Binder variants against Ribonuclease T

The target is Ribonuclease T from Alphaproteobacteria.

Target sequence: MKVMRRLQVMIVALMALIGTDLTQSLAQTKSVKTGAEPGQFDFYVLALSWSPAYCANGGDKRSPEQCQLGAQKGFVVHGLWPQYEKGYPISCPTDRKDLPKSSFEKAASIFPDLKLATYEWRRHGSCSGLDPDLYLDAVATARDRVKVPVSLEPSKAPLASDAKPSPSEIEKNFSEANPGLQPSMISVSCRKAVLREVRICFTKDLKEFRTCPEVDRSGCRSDQVSIVLPQ

Starting minibinder sequence: MPSSYDALDAVGEAAEEYDENIMLVSDILMDAAMEVEDYELENGEPTYEQVRSQVREVAEDFEPSPEGVIEAIERAIAADVLGPEAVQ

Computed backbone of the complex, before any changes:
Amino acid sequence: MKVMRRLQVMIVALMALIGTDLTQSLAQTKSVKTGAEPGQFDFYVLALSWSPAYCANGGDKRSPEQCQLGAQKGFVVHGLWPQYEKGYPISCPTDRKDLPKSSFEKAASIFPDLKLATYEWRRHGSCSGLDPDLYLDAVATARDRVKVPVSLEPSKAPLASDAKPSPSEIEKNFSEANPGLQPSMISVSCRKAVLREVRICFTKDLKEFRTCPEVDRSGCRSDQVSIVLPQ
Amino acid sequence: MPSSYDALDAVGEAAEEYDENIMLVSDILMDAAMEVEDYELENGEPTYEQVRSQVREVAEDFEPSPEGVIEAIERAIAADVLGPEAVQ
């Protein structure tokens, strides 16, 4: 036991002096990579925020236009996030640190407000390897590929005021509405057992859904989820 | 002087040490950051103690509550407030 442990320590120390695999292994423990090379990622996550919950939890101060009475649409685009199989890049190098003014009209048609669109471009879109307009097109493509279940689409049918589905039931409803979408490709985010977001994993080209174990494991484990009604 | 965002970054790095789910940690830190910003708009810059309390309250709202994130918060804030000697 002690002899093997001494040999392991000596081997690790020798490799550190050479500066090879250990440096790469230590880099793998940093799951969030600020300033990574754009376009170098494994898949996308589309994040759909449940606007009524956001607005009830302080969002009305940040996004009055999204949260005004009668303006709460249900699911809205939060972002489209480049991901690694474990972790993700953020704030990648770009000549366009801010969303250009020429993109503002398109951004406003996709995101619930322009401040969010600008933040999402800087933090996440900059890592896509796409120019700002092409990134916004990618966000719209992902959004348009997802059919929201009627039970969570207030524009199509009133929400049940006393419904308390499990996270698994929410995922099943999304799967049933979207051919090729399986529960292992979805994550339901909650806080205080209240629905916050649904996250859906896409291939990098946005043509298919795919499994995403780390994102899936981040999901809400409450027995029941409360759904804030639109105001 | 460390900012509220420096404290949140330190917690994020410490949470990786505990092998916590990074997406869940990011959710907690983002929600806490927004609540700290709301406090700042009405009350001015929060103390480290107030940021620490806010991150803890947010983390406890999740099920399961990530124990490693809570421990990382306490260590990171203590190190920044008291210096490295107080932590060791």

All structures and binding effects described here come from computation rather than measurement.

1. The binder substitution D61R sends computed binding far down. In helix 3, D61 forms a salt bridge with target R191, rests against R191 and K192, and shares a backbone hydrogen bond with K192. The arginine variant cannot be placed reliably on the target, plausibly because it brings a positive charge to a patch that is already positive. The starting sequence remains the working design.

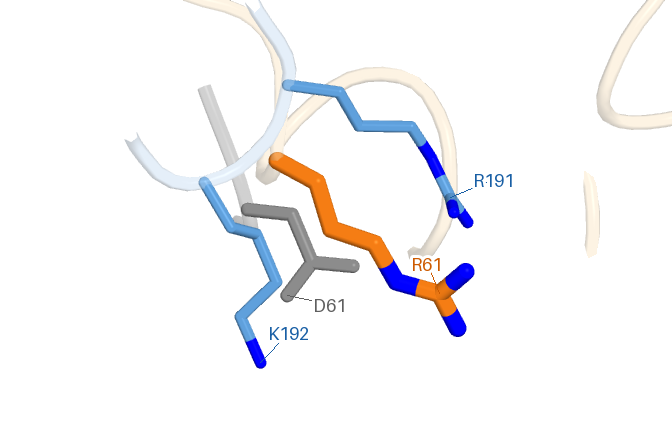
D61R near target R191 and K192, with the old side chain in gray, the new one in orange and target residues in blue. In every panel, a dashed line is a polar contact in that particular model; the text follows the consensus of the predictions, so the two can differ.

2. With E42P, the variant ranks lower and is set aside. E42 in binder helix 2 pairs with the charge of target K61, whereas proline finds no lasting partner. The binder shifts, and its D61 gains a salt bridge with target K192. The cost may come from the lost K61 pairing, from proline's tendency to disturb helices, or from both.

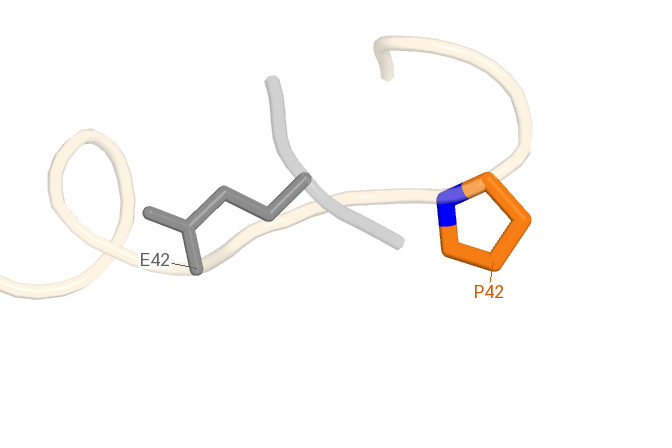
E42P, with the old binder overlaid on the new pose and no target residue near enough to draw.

3. D27L ranks far below the working design. The aspartate in binder helix 2 makes salt bridges with target R196 and R199, and with leucine there is no dependable model of the complex. Leucine can neither balance the arginines' charge nor accept their hydrogen bonds through its side chain, which probably explains the drop.

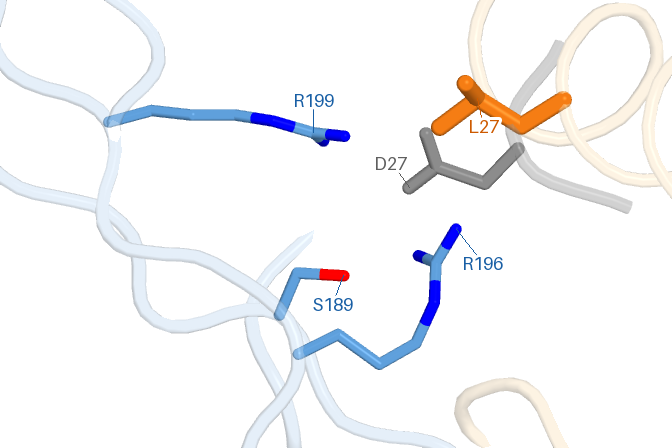
D27L overlaid on the earlier design's pose, with target S189, R196 and R199.

4. Computed binding goes down with D27Q, so D27 stays. Glutamine replaces the salt bridges to target R196 and R199 with a hydrogen bond to R199. As the binder moves, its E16 and D19 lose their contacts with target K30 and K86, respectively. Taken with the leucine result, this suggests that a neutral polar group only partly stands in for the negative charge.

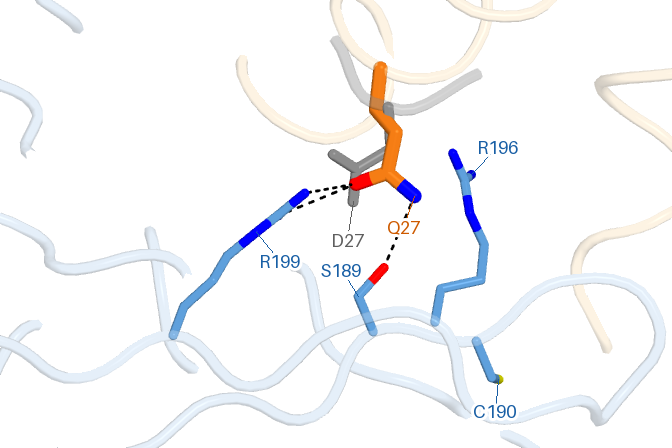
D27Q with target S189, C190, R196 and R199, the old binder overlaid on the new pose.

5. D61N ranks much lower than the working design. Asparagine still touches target K192 and keeps the backbone hydrogen bond to it, but both the salt bridge and the packing with target R191 disappear, and the binder shifts. Since asparagine is close to aspartate in size, charge is the likely requirement here.

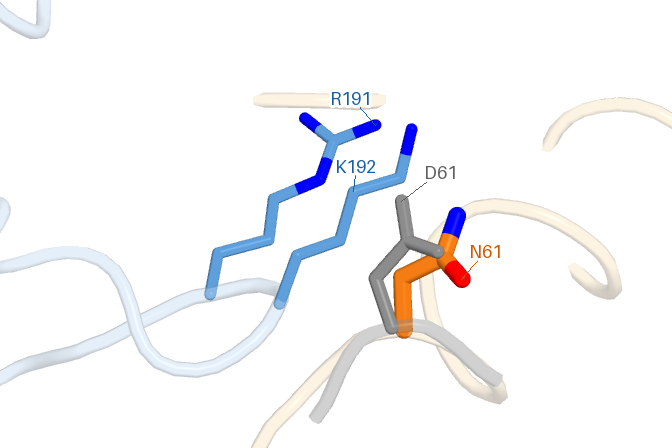
D61N beside target R191 and K192.

6. Computed binding goes up with S3P, and this variant becomes the working design. S3, in the binder's N-terminal loop, has no persistent contact, and proline only grazes target Y119. The binder settles differently, however, bringing its P2, Y5 and L8 against target Y119, S91 and I90, respectively. Meanwhile target R221 loses its backbone hydrogen bond with binder E63 and its contact with binder P64. Proline restricts the backbone, so it may help by positioning its neighbours.

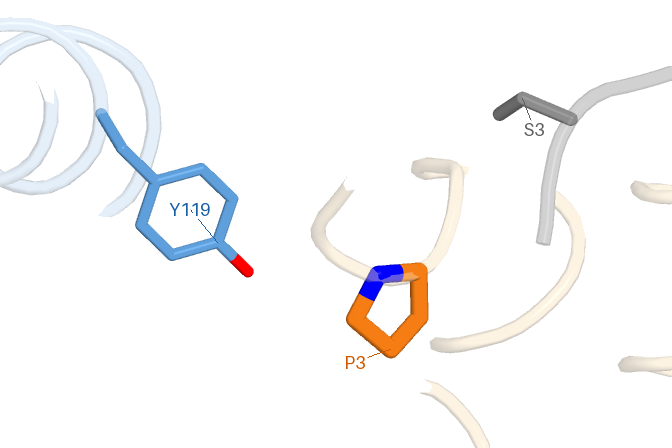
S3P near target Y119, with the old binder overlaid on the new pose.

7. E63Y leaves computed binding about where it was and is not kept. In the working design, loop residue E63 lies against target R221. Tyrosine does too, while also touching target C220 and hydrogen bonding to the R221 backbone. Elsewhere, binder M30 loses contact with target Y119. Added local contacts need not improve the whole design.

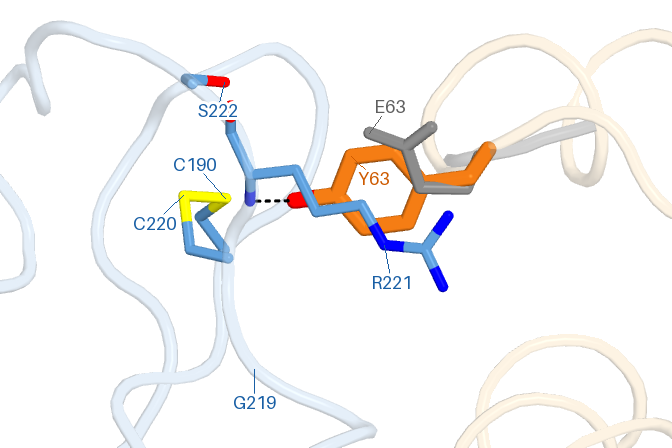
E63Y with target C190, G219, C220, R221 and S222.

8. With V58Q, computed binding goes down sharply. V58 in binder helix 3 sits against target R191, while glutamine hydrogen bonds to it and the pose changes. Binder E57 gains a salt bridge with target K192, but binder M23, M30 and D61 lose their packing against target W81, Y119 and R191, respectively. Valine is retained, and its compact, nonpolar shape seems to seat the binder better.

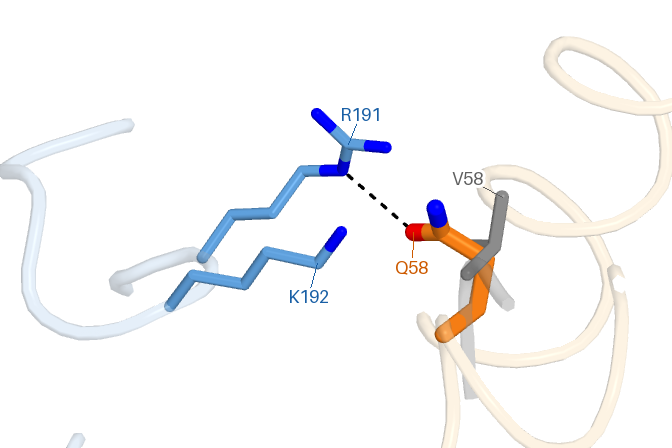
V58Q next to target R191 and K192.

9. The M30F variant ranks about level with the working design, which keeps methionine. Either side chain in binder helix 2 lies against target Y119. The binder moves and its Y5 reaches target R123, but neither this nor the aromatic ring yields a clear predicted advantage.

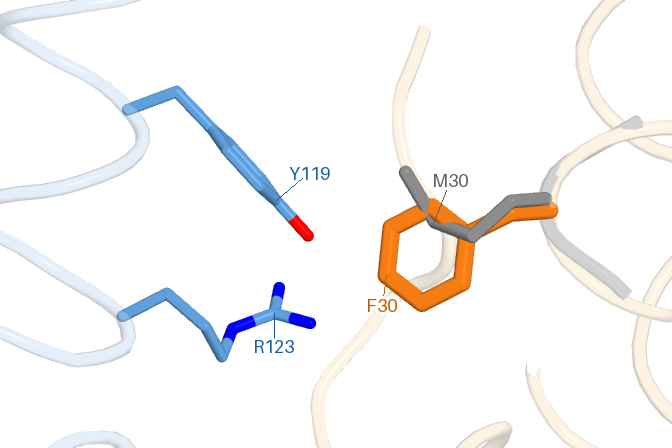
M30F near target Y119 and R123.

10. Computed binding holds steady with E63M, and E63 stays. Methionine leans on target R221 as glutamate does, while binder M30 slips away from target Y119. Glutamate, tyrosine and methionine all fare alike, suggesting that this position needs no negative charge despite the neighbouring arginine.

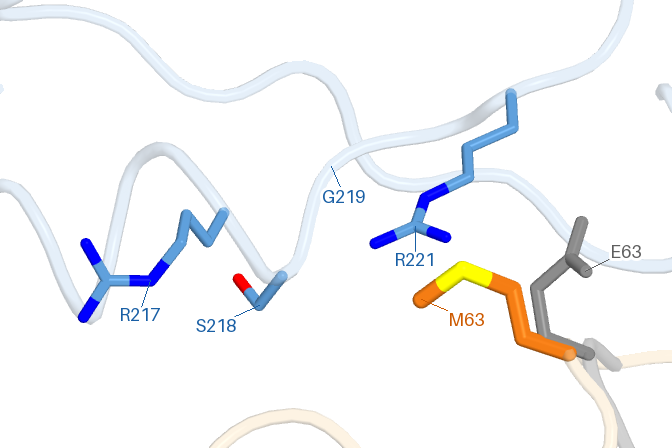
E63M with target R217, S218, G219 and R221.

11. E16M makes little difference to the ranking and is not carried forward. E16 in binder helix 1 touches target K30 and hydrogen bonds to the backbone of S31. Methionine gives up that bond and lies along target T29, K30 and S31, while binder M30 loses touch with target Y119. The broader packing may roughly offset the losses.

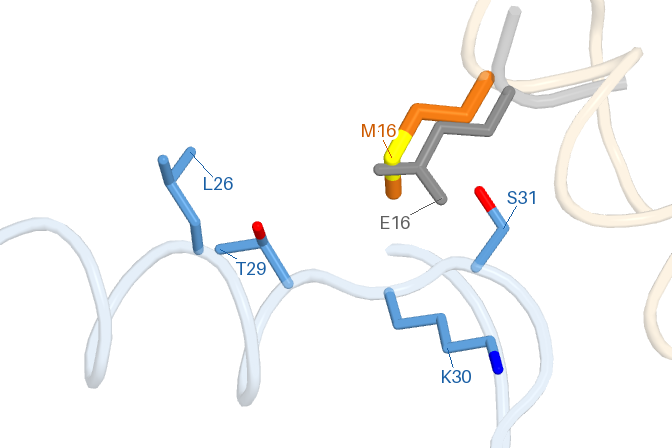
E16M beside target L26, T29, K30 and S31.

12. D9E ranks higher and joins S3P in the working design. D9 in binder helix 1 hydrogen bonds to target T34. Glutamate keeps that interaction, adds a hydrogen bond to the T34 backbone and presses against the residue, which binder Y5 now touches as well. The charge is unchanged, so the benefit probably comes from the reach of an extra methylene group.

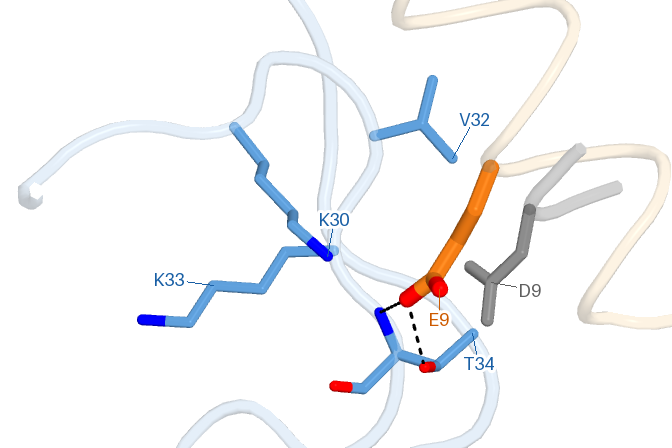
D9E with target K30, V32, K33 and T34.

13. With Y5F, computed binding is essentially unchanged, and the working design stands. Y5 in binder helix 1 contacts target T34 and S91 and hydrogen bonds to S91. Phenylalanine, lacking the hydroxyl, rests against target S91 and R123, and binder E9 loses its bond to the target T34 backbone. The hydroxyl appears dispensable, perhaps because the new packing compensates.

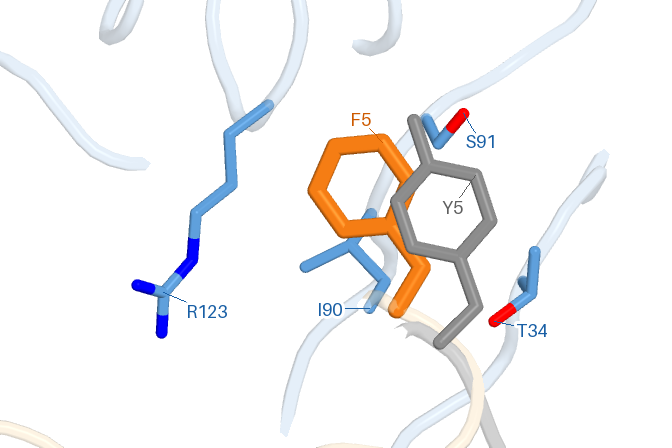
Y5F among target T34, I90, S91 and R123.

14. M30L brings computed binding down, so methionine is kept. In the current working design M30 only brushes target Y119, and leucine does the same. The contacts do not explain this result.

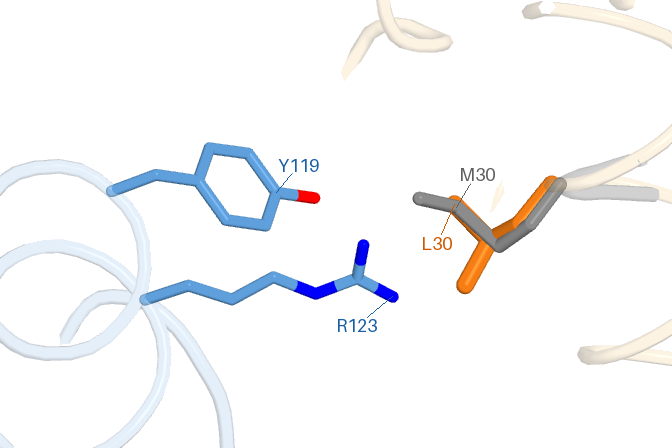
M30L near target Y119 and R123.

15. The N21D variant ranks lower and is dropped. N21, in the loop before binder helix 2, hydrogen bonds to the backbone of target E214 and touches S218. Aspartate stays against S218 but bonds to that residue's backbone instead. Binder E9 trades its packing and backbone bond with target T34 for a salt bridge with K30. Binder D27 gains a hydrogen bond to target S189, and binder M23 leaves target R199. Asparagine's amide can donate a hydrogen bond where aspartate's carboxylate cannot, which may matter here, though the scattered changes leave the cause uncertain.

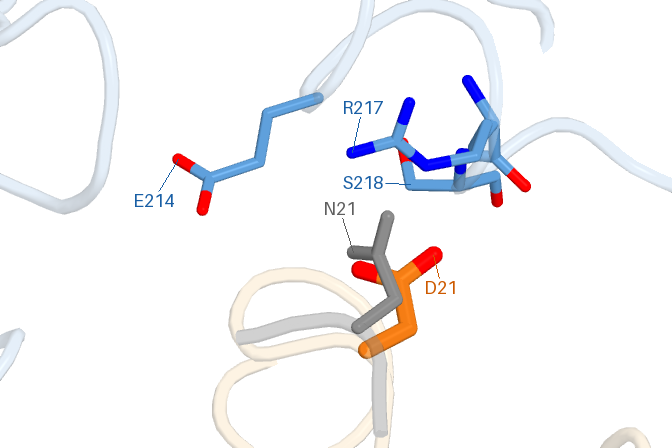
N21D with target E214, R217 and S218.

16. M34D has no clear effect on computed binding and is not adopted. M34 in binder helix 2 lies against target R62 and hydrogen bonds to it through the binder backbone. Aspartate preserves these contacts and adds a salt bridge. Binder E37 and D38 already pair with this arginine, so another acid may have little to offer.

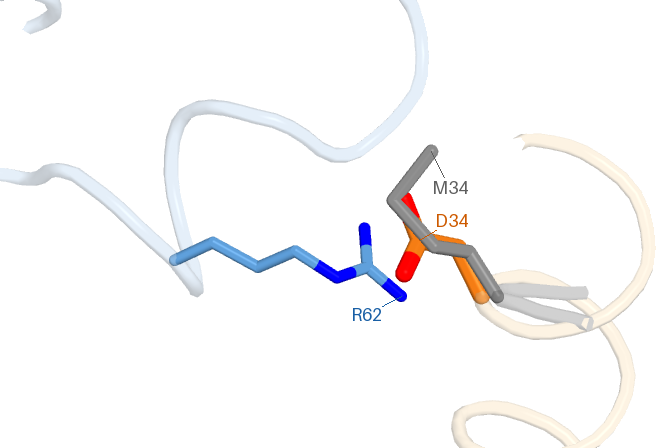
M34D beside target R62.

17. Computed binding goes up with Y5D, which enters the working design. Like tyrosine, aspartate touches target T34 and hydrogen bonds to S91, but it also contacts target I90 and forms a salt bridge with R123. Binder E9 gains packing against target V32. Since phenylalanine reaches R123 without benefit, the charge pairing is the likeliest source of the gain.

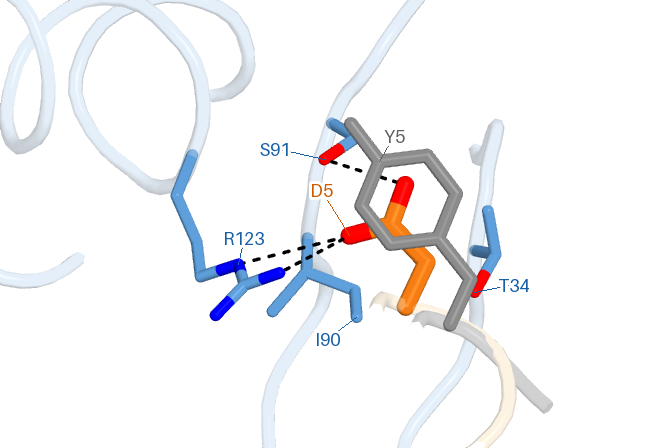
Y5D among target T34, I90, S91 and R123.

18. P2S ranks about the same as the working design, so P2 remains. Both proline and serine in this binder loop rest against target Y119, and binder D27 loses some packing with target R196. The proline ring does not seem necessary at position 2.

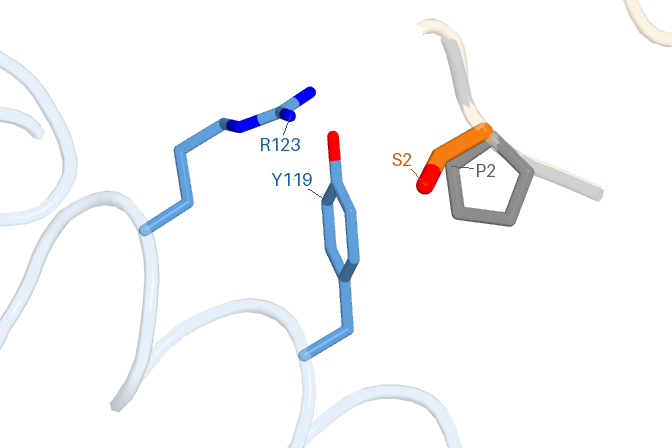
P2S near target Y119 and R123.

The best design overall carries S3P, Y5D and D9E. It ranks far higher than the start, and its interface is predicted with confidence.

Final sequence: MPPSDDALEAVGEAAEEYDENIMLVSDILMDAAMEVEDYELENGEPTYEQVRSQVREVAEDFEPSPEGVIEAIERAIAADVLGPEAVQ

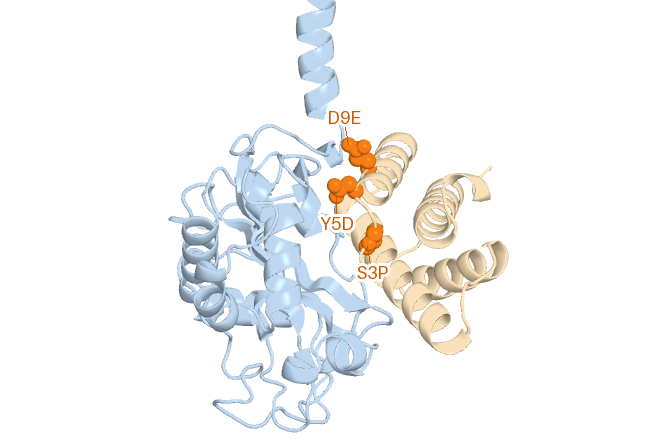
The final complex, with the target in pale blue, the binder in pale orange and the side chains from S3P, Y5D and D9E as orange spheres.

Against this target, the predictions favor an acidic binder face that meets a row of basic residues. Binder D27, D31, E35 and D61 pair with the target cluster of R191, R196 and R199, while binder E37, D38 and E42 meet target R62 and K61. Aspartate is preferred at binder positions 27 and 61, where even neutral amides lower computed binding. Alongside these charges, the favored binder residues are a compact nonpolar valine at 58, asparagine at 21, and methionine or phenylalanine at 30. Near the binder's N-terminus, the predictions favor proline at 3, aspartate at 5 to pair with target R123, and glutamate at 9 to reach the backbone of target T34.

Binder positions 2, 16, 34 and 63 tolerate the alternatives tried, with no predicted gain. The predictions argue against removing or reversing the charge at 61, removing it at 27, and placing proline at helical position 42, glutamine at 58 or leucine at 30. Nor do they reward negative charge everywhere: a new aspartate improves the ranking at 5, changes little at 34 and lowers it at 21.